A binding site that mixes exposed hydrophobic side chains with charged ones poses a chemical problem: a binder must cover the greasy parts without leaving polar groups cut off from water and unpaired. Here the site is a largely helical face of RNA pyrophosphohydrolase, and the binder is a nanobody. Every structure and every effect on binding comes from a computational model's assessment of the interface, and none is measured.

Target sequence: MLDRDGYRPNVGIIILNHRNQVFWGKRVREHSWQFPQGGIKQGESPEQAMFRELMEEVGLSSQQVEIVGRTREWLKYDVPTNWVRREWRGTYKGQKQIWFLLRLRGRDSDVCLRRTNHPEFDAWRWNDYWAPLDAVIEFKRGVYEAALSELSRFLDSVPTRRWGS

Starting nanobody: QVQLQESGGGLVQPGGSLRLSCAASGFTFNTGPAYWVRQAPEKGLEWVSTILFDNGNTYYKDSVKGRFTVSRDNAKNTLYLQMNSLKPEDAAQYYCAKVSVDRSGGGTVRSSRGQGTQVTVSS

Predicted complex (target, then binder):
């Protein structure tokens, strides 16, 4: 649901492998790639929404990842007016997101894009940590920049091989 | 407010070198990341490298590792990209960029970059 300022609460998910590369998913029936993301349902915490979206979109359970960090504040993007249905113009402004940085504990084969009947992604790959800025739709670029920037402080604190997980 | 100005582009032969500069005004390069991105004809923006001012760590796109070096001069408030062993596929308009979050705006994100500087690698 929208907040009083017209923003829909949402979570974003950045999943690292042992090389600090990020999960990058191709949306079904589209040419676009994105990070996993989804709306926060009534009664959910951001963390609860994150784990639900992680399972629905990527097929990973809470036990298959480690939470490395999250953004401290909401990050907002506006959706251009021509992308908003006419009846919502003047009411809906965009999304506000809390971003989580996760690390995959296991193997790439733990990823399962077809865990549900309505998968979000039909392909995925590891990408360089900053490279998603190249491909994200323009009106989301600022939030991707902010999330990647804030979470980048955790990259040096995670070993290339787990020794203290 | 925040202004970034890139310079140092030009025409070079394959295997040549260029050093790009990004001068900042309206803020100080002192925390967080700054980026180099590029745009070639018929392609979108492509991330090239990042430097984290907090600790000096650097990150590079795989295709430029070992050839490009990002650095800074804090006294001049300037970011650099040293590009060696240039290839035709490196030809692009190069931009430096910085993002900030406006806390008084409830998390509104601001992104700044300059006009860019052209790098041309002739065959």
């Amino acid at each position: 649901m929208l907040d009083r300022d017209g923003y829909r609460p949402n979570v974003g998910i950045i999943i690292l492998n042992h090389r600090n590369q990020v999960f990058w998913g191709k949306r079904v029936r589209e040419h676009s790639w994105q990070f996993p993301q989804g709306g926060i349902k009534q009664g959910e915490s951001p963390e609860q929404a994150m784990f639900r979206e992680l399972m629905e979109e990527v097929g990973l359970s809470s036990q298959q990842v480690e939470i490395v960090g999250r953004t401290r504040e909401w990050l907002k993007y506006d959706v251009p007016t021509n992308w908003v249905r006419r009846e919502w113009r003047g009411t809906y402004k965009g999304q506000k997101q809390i971003w989580f940085l996760l690390r995959l504990r296991g193997r790439d084969s733990d990823v399962c894009l077809r865990r549900t009947n309505h998968p979000e992604f039909d392909a995925w790959r590891w990408n360089d940590y900053w490279a998603p800025l190249d491909a994200v739709i323009e009106f989301k670029r600022g939030v991707y920049e902010a999330a990647l920037s804030e979470l980048s402080r955790f990259l040096d604190s995670v070993p290339t091989r787990r020794w203290g997980s | 407010q925040v202004q970034l100005q890139e310079s140092g582009g030009g025409l070079v032969q394959p295997g040549g070198s260029l050093r790009l500069s990004c001068a900042a005004s309206g803020f100080t390069f002192n925390t967080g990341p700054a980026y180099w991105v590029r745009q070639a004809p018929e392609k979108g923006l492509e991330w090239v490298s990042t430097i984290l001012f907090d600790n000096g760590n650097t990150y590079y796109k795989d295709s430029v590792k070992g050839r490009f070096t990002v650095s800074r001069d804090n006294a001049k408030n300037t970011l650099y990209l040293q590009m060696n062993s240039l290839k035709p596929e490196d030809a692009a308009q190069y931009y430096c960029a910085k993002v900030s979050v406006d806390r008084s705006g409830g998390g509104t994100v601001r992104s700044s970059r300059g006009q860019g500087t052209q790098v041309t690698v002739s065959s």

Numbering is sequential along each chain and follows no antibody scheme. All substitutions are in the nanobody, whose binding loops are CDR1, CDR2 and CDR3. Each variant is made from the running best, initially the starting design, and compared with it.

## Position 108

What does T108V in CDR3 do? The variant ranks worse, and T108 stays. The threonine only grazes target K76, yet with valine the model cannot place the nanobody reliably. The two side chains are similar in shape, so the lost hydroxyl may matter, but the contacts do not show how.

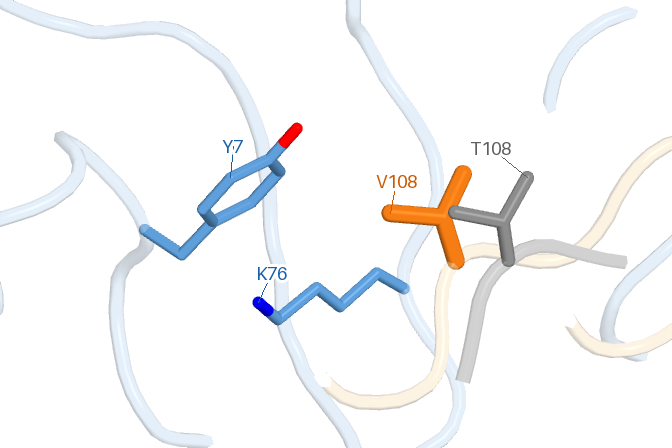
T108V near target Y7 and K76, with the old side chain in gray, the new one in orange and target residues in blue. Dashes in these pictures mark polar contacts in a single prediction; a bond that most other predictions lack is treated as absent in the text.

## Position 32

How does G32N in CDR1 fare? It is predicted to improve binding and becomes the running best. Neither residue makes a lasting contact with the target, and binder P33 and Y35 both lose touch with target W130, so the contacts do not explain the gain. Replacing a flexible glycine may alter the loop's preferred shape.

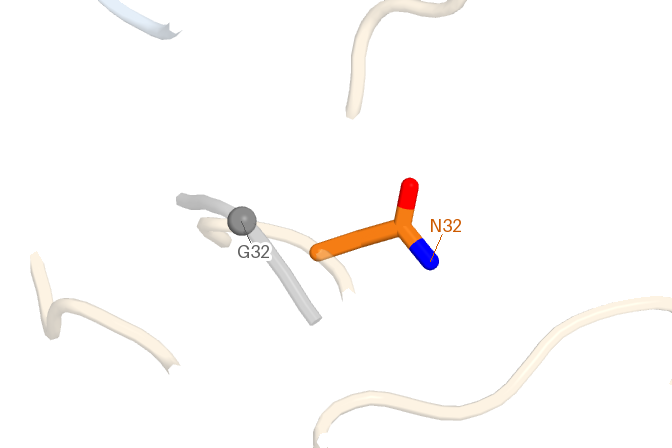
G32N, with no target residue close enough to be drawn.

## Position 33

What follows from P33L, one residue along? This variant scores far above the running best and replaces it. Proline lies against target S149, whereas leucine reaches target W130, and an aliphatic side chain covering that indole ring plausibly buries more hydrophobic surface.

The pose also shifts: binder Y35 gains contact with target L133, and framework W47 with target D128 and D134. Losses include the hydrogen bond from binder N55 to target D156 and the salt bridge from binder K61 to target D134.

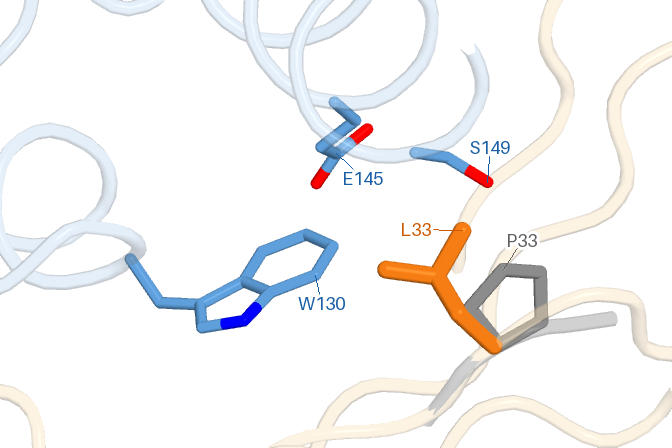
P33L with target W130, E145 and S149, the old binder laid onto the new pose.

## Positions 35 and 50

What happens with Y35V/T50Q, in CDR1 and CDR2? Predicted binding is reduced, and neither substitution is kept. Y35 rests against target L133 and E145 and hydrogen-bonds to the latter, while T50 touches target W130. The variant docks differently, with V35 against target S149 and Q50 meeting target R153 and hydrogen-bonding to the backbone of S149 and E150. These contacts seem a poor exchange, though the two effects cannot be separated.

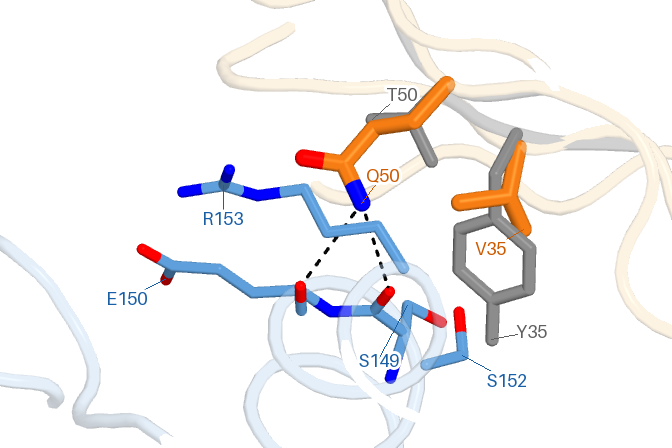
Y35V/T50Q with target S149, E150, S152 and R153, the old binder laid onto the new pose.

## Positions 33 and 110

Where does L33P/R110L, in CDR1 and CDR3, rank? It ranks far worse and is dropped. L33 covers part of target W130, R110 has no consistent partner on the target, and the variant's placement is uncertain. Given the earlier gain from leucine, the return to proline is the likelier cause, but R110L may contribute.

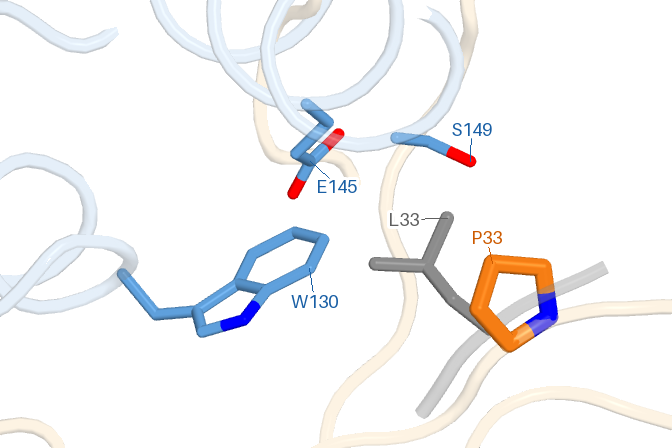
L33P with target W130, E145 and S149, the variant laid onto the earlier design's pose.

## Positions 54 and 103

How does the complex respond to D54Q/R103H, in CDR2 and CDR3? The pair is predicted to destabilize it greatly, so the running best stands. D54 makes no persistent target contact, but R103 lies along target E150 and forms a salt bridge with it. No dependable pose emerges for the variant. Shorter and mostly neutral, histidine probably cannot do the same job, although D54Q cannot be ruled out.

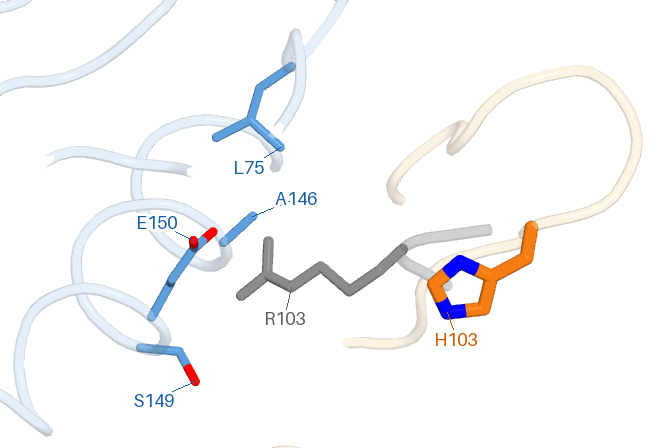
R103H with target L75, A146, S149 and E150, the variant laid onto the earlier design's pose.

## Position 101

What does V101K in CDR3 change? Predicted binding is essentially unchanged, and the substitution is not adopted. Valine touches target A146, while lysine finds no regular partner. The pose shifts, and binder R103 loses its salt bridge to target E150. Neither contact therefore appears indispensable, which cautions against blaming the previous result on that salt bridge alone.

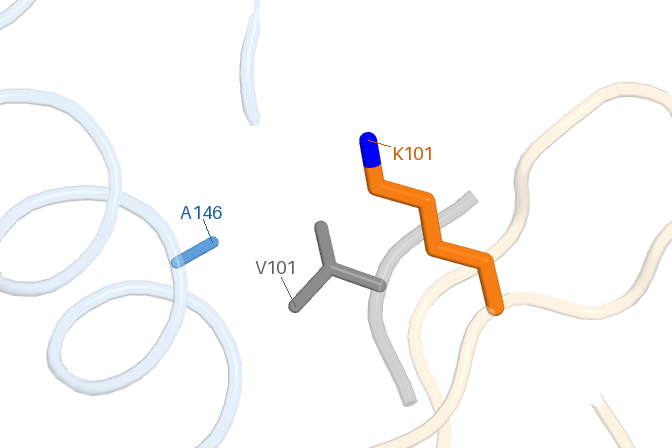
V101K beside target A146.

## Position 55

What is the effect of N55Q in CDR2? The variant scores far below the running best and is discarded. N55 has no stable target contact at this stage, and glutamine, one methylene longer, merely brushes target R153. So small a difference in contacts leaves the large drop unexplained.

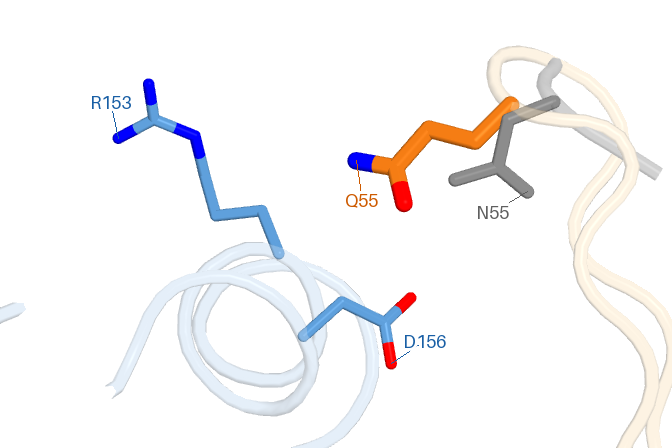
N55Q with target R153 and D156.

## Position 33 again

How does L33K in CDR1 compare? It is predicted to impair binding severely, and leucine stays. Where leucine sits against target W130, lysine leaves the model unsure how the chains meet. Although lysine can pair with aromatic rings, the cost of shielding its charge from water may be too high here.

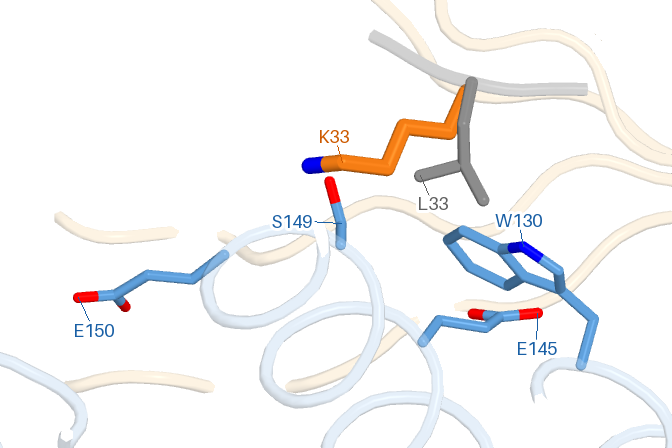
L33K with target W130, E145, S149 and E150, the variant laid onto the earlier design's pose.

## Positions 52 and 99

What comes of L52V/V99K, in CDR2 and CDR3? Predicted binding is sharply reduced, and both are set aside. L52 contacts target W130 and V99 contacts target E145, but the variant has no trustworthy docking. Valine may be too short to reach the ring, and lysine may crowd a snug spot despite the nearby negative charge. Either could account for the loss.

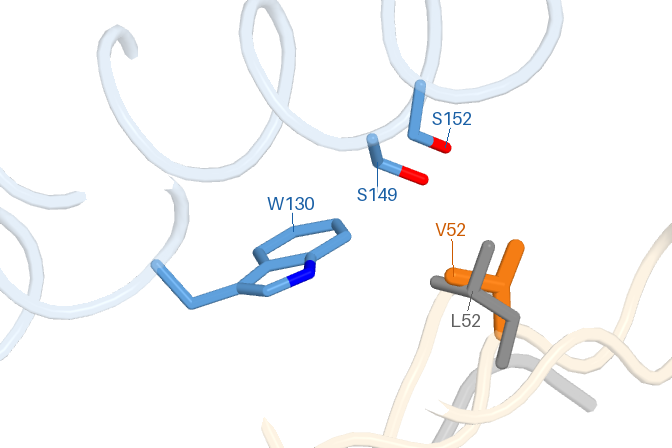
L52V with target W130, S149 and S152.

## Position 35

What does Y35F, the removal of a hydroxyl in CDR1, do? The variant ranks far worse, so tyrosine is retained. Phenylalanine still touches target E145 but lacks tyrosine's hydrogen bond to it and its contact with target L133. The pose shifts, and binder W47 comes away from target D128, A131 and D134. New contacts, including a salt bridge from binder K61 to target D134, do not compensate. The hydroxyl appears to help set the nanobody's orientation.

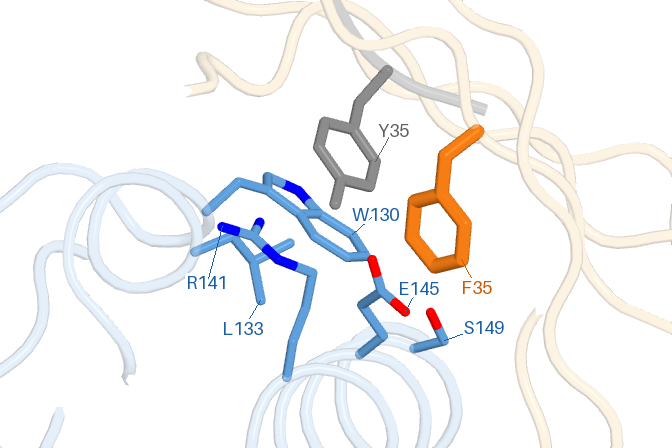
Y35F with target W130, L133, R141, E145 and S149.

## Position 59

How does Y59N in CDR2 turn out? It scores far below the running best and is not carried forward. Both side chains touch target W130, but a small amide probably covers the indole less well than an aromatic ring. Contacts also rearrange elsewhere: for example, binder V101 leaves target A146, and binder G107 gains a backbone hydrogen bond to target K76.

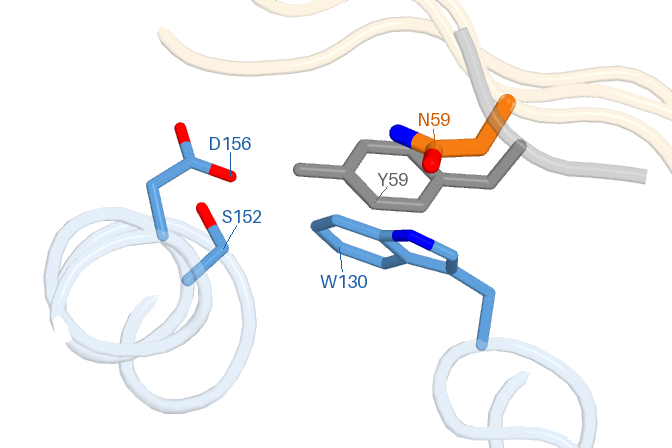
Y59N with target W130, S152 and D156.

## Positions 101 and 103

What happens when CDR3 takes V101I/R103Y? The pair is predicted to stabilize the complex and joins G32N and P33L in the running best. Isoleucine keeps valine's contact with target A146. Tyrosine gives up arginine's salt bridge to target E150, but lies against A146 and E150 and hydrogen-bonds to their backbone.

Binder D62 also gains a salt bridge to target R19, and binder G106 a backbone hydrogen bond to target K76. A closer fit along the helix may explain the gain, but neither substitution can be credited alone.

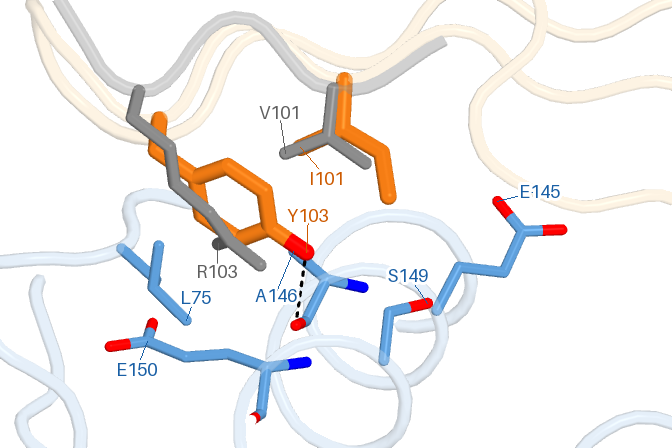
V101I/R103Y with target L75, E145, A146, S149 and E150.

## Position 105

Where does G105N in CDR3 land? It ranks about level with the running best, which keeps its glycine. Neither residue engages the target consistently, suggesting that the added amide has room but nothing to bind.

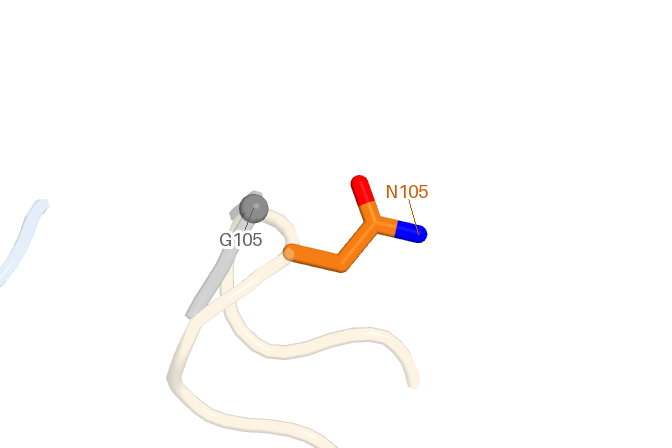
G105N, with no target residue near enough to be drawn.

## Positions 106 and 107

What about G106D/G107L, just along the loop? This pair is predicted to impair binding greatly and is rejected. G106 hydrogen-bonds to target K76, backbone to backbone, and G107 skims target W74 and L75. The variant cannot be positioned with confidence. Added side chains may block this close approach or disfavor a backbone shape that glycine allows.

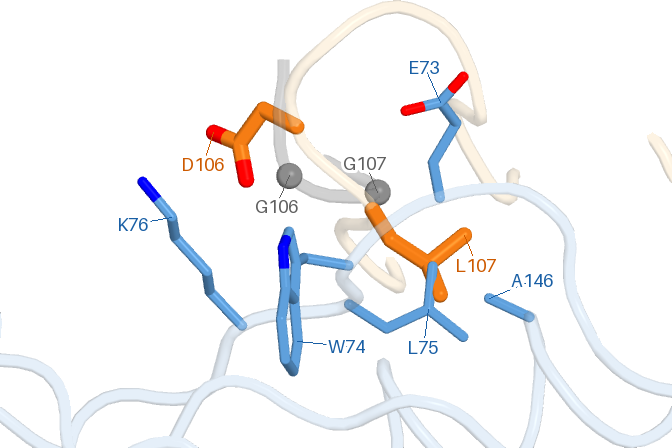
G106D/G107L with target E73, W74, L75, K76 and A146, the variant laid onto the earlier design's pose.

## Position 57

What does N57P do in CDR2? The variant ranks far worse, and N57 stays. Asparagine holds no lasting target contact, and proline only just reaches target D156. Some packing is gained elsewhere, but binder W47 loses target D134, D62 its salt bridge to target R19, and Y103 its hydrogen bond to target A146. Proline's rigid backbone may distort the loop and unsettle distant contacts.

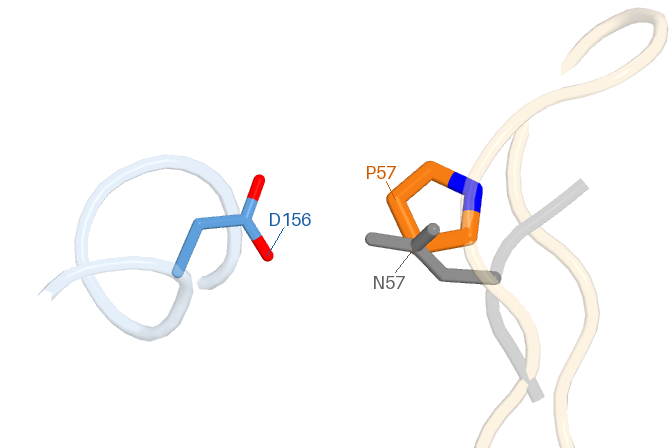
N57P beside target D156.

## What this target wants

The best design overall carries G32N/P33L/V101I/R103Y. It ranks far better than the start, and its interface is predicted with confidence.

Final nanobody: QVQLQESGGGLVQPGGSLRLSCAASGFTFNTNLAYWVRQAPEKGLEWVSTILFDNGNTYYKDSVKGRFTVSRDNAKNTLYLQMNSLKPEDAAQYYCAKVSIDYSGGGTVRSSRGQGTQVTVSS

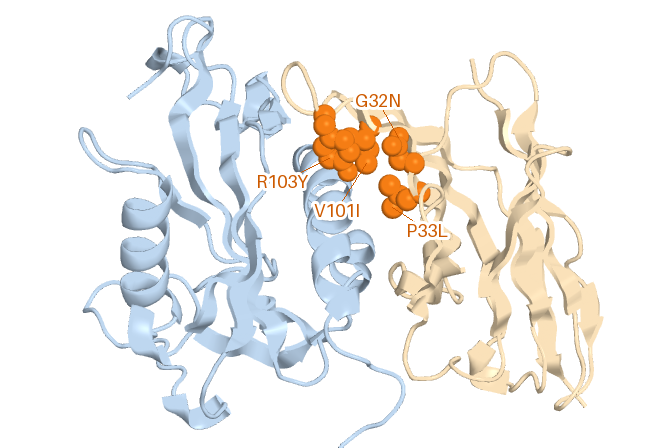
The whole final complex, with the target in pale blue, the binder in pale orange and side chains that differ from the start as orange spheres.

The predictions favor a largely hydrophobic collar around target W130, formed by binder L33, W47, T50, L52 and Y59. Leucine is preferred to proline or lysine at 33, and tyrosine to asparagine at 59. Position 35 calls for tyrosine, which contacts target L133 and hydrogen-bonds to target E145.

In CDR3, the favored arrangement puts aliphatic V99, I101 and V109 against target E145, A146 and G142, respectively, although 101 also tolerates lysine. Y103 adds packing and hydrogen bonding along the same helix. At the edges, the backbone of binder G106 pairs with target K76, and acidic binder D62 meets target R19.

The predictions argue against thinning the cover on target W130, removing the hydroxyl of binder Y35, or loading both 106 and 107 with side chains. They also disfavor glutamine at 55 and proline at 57, so loop positions without a steady target contact should not be assumed free to change.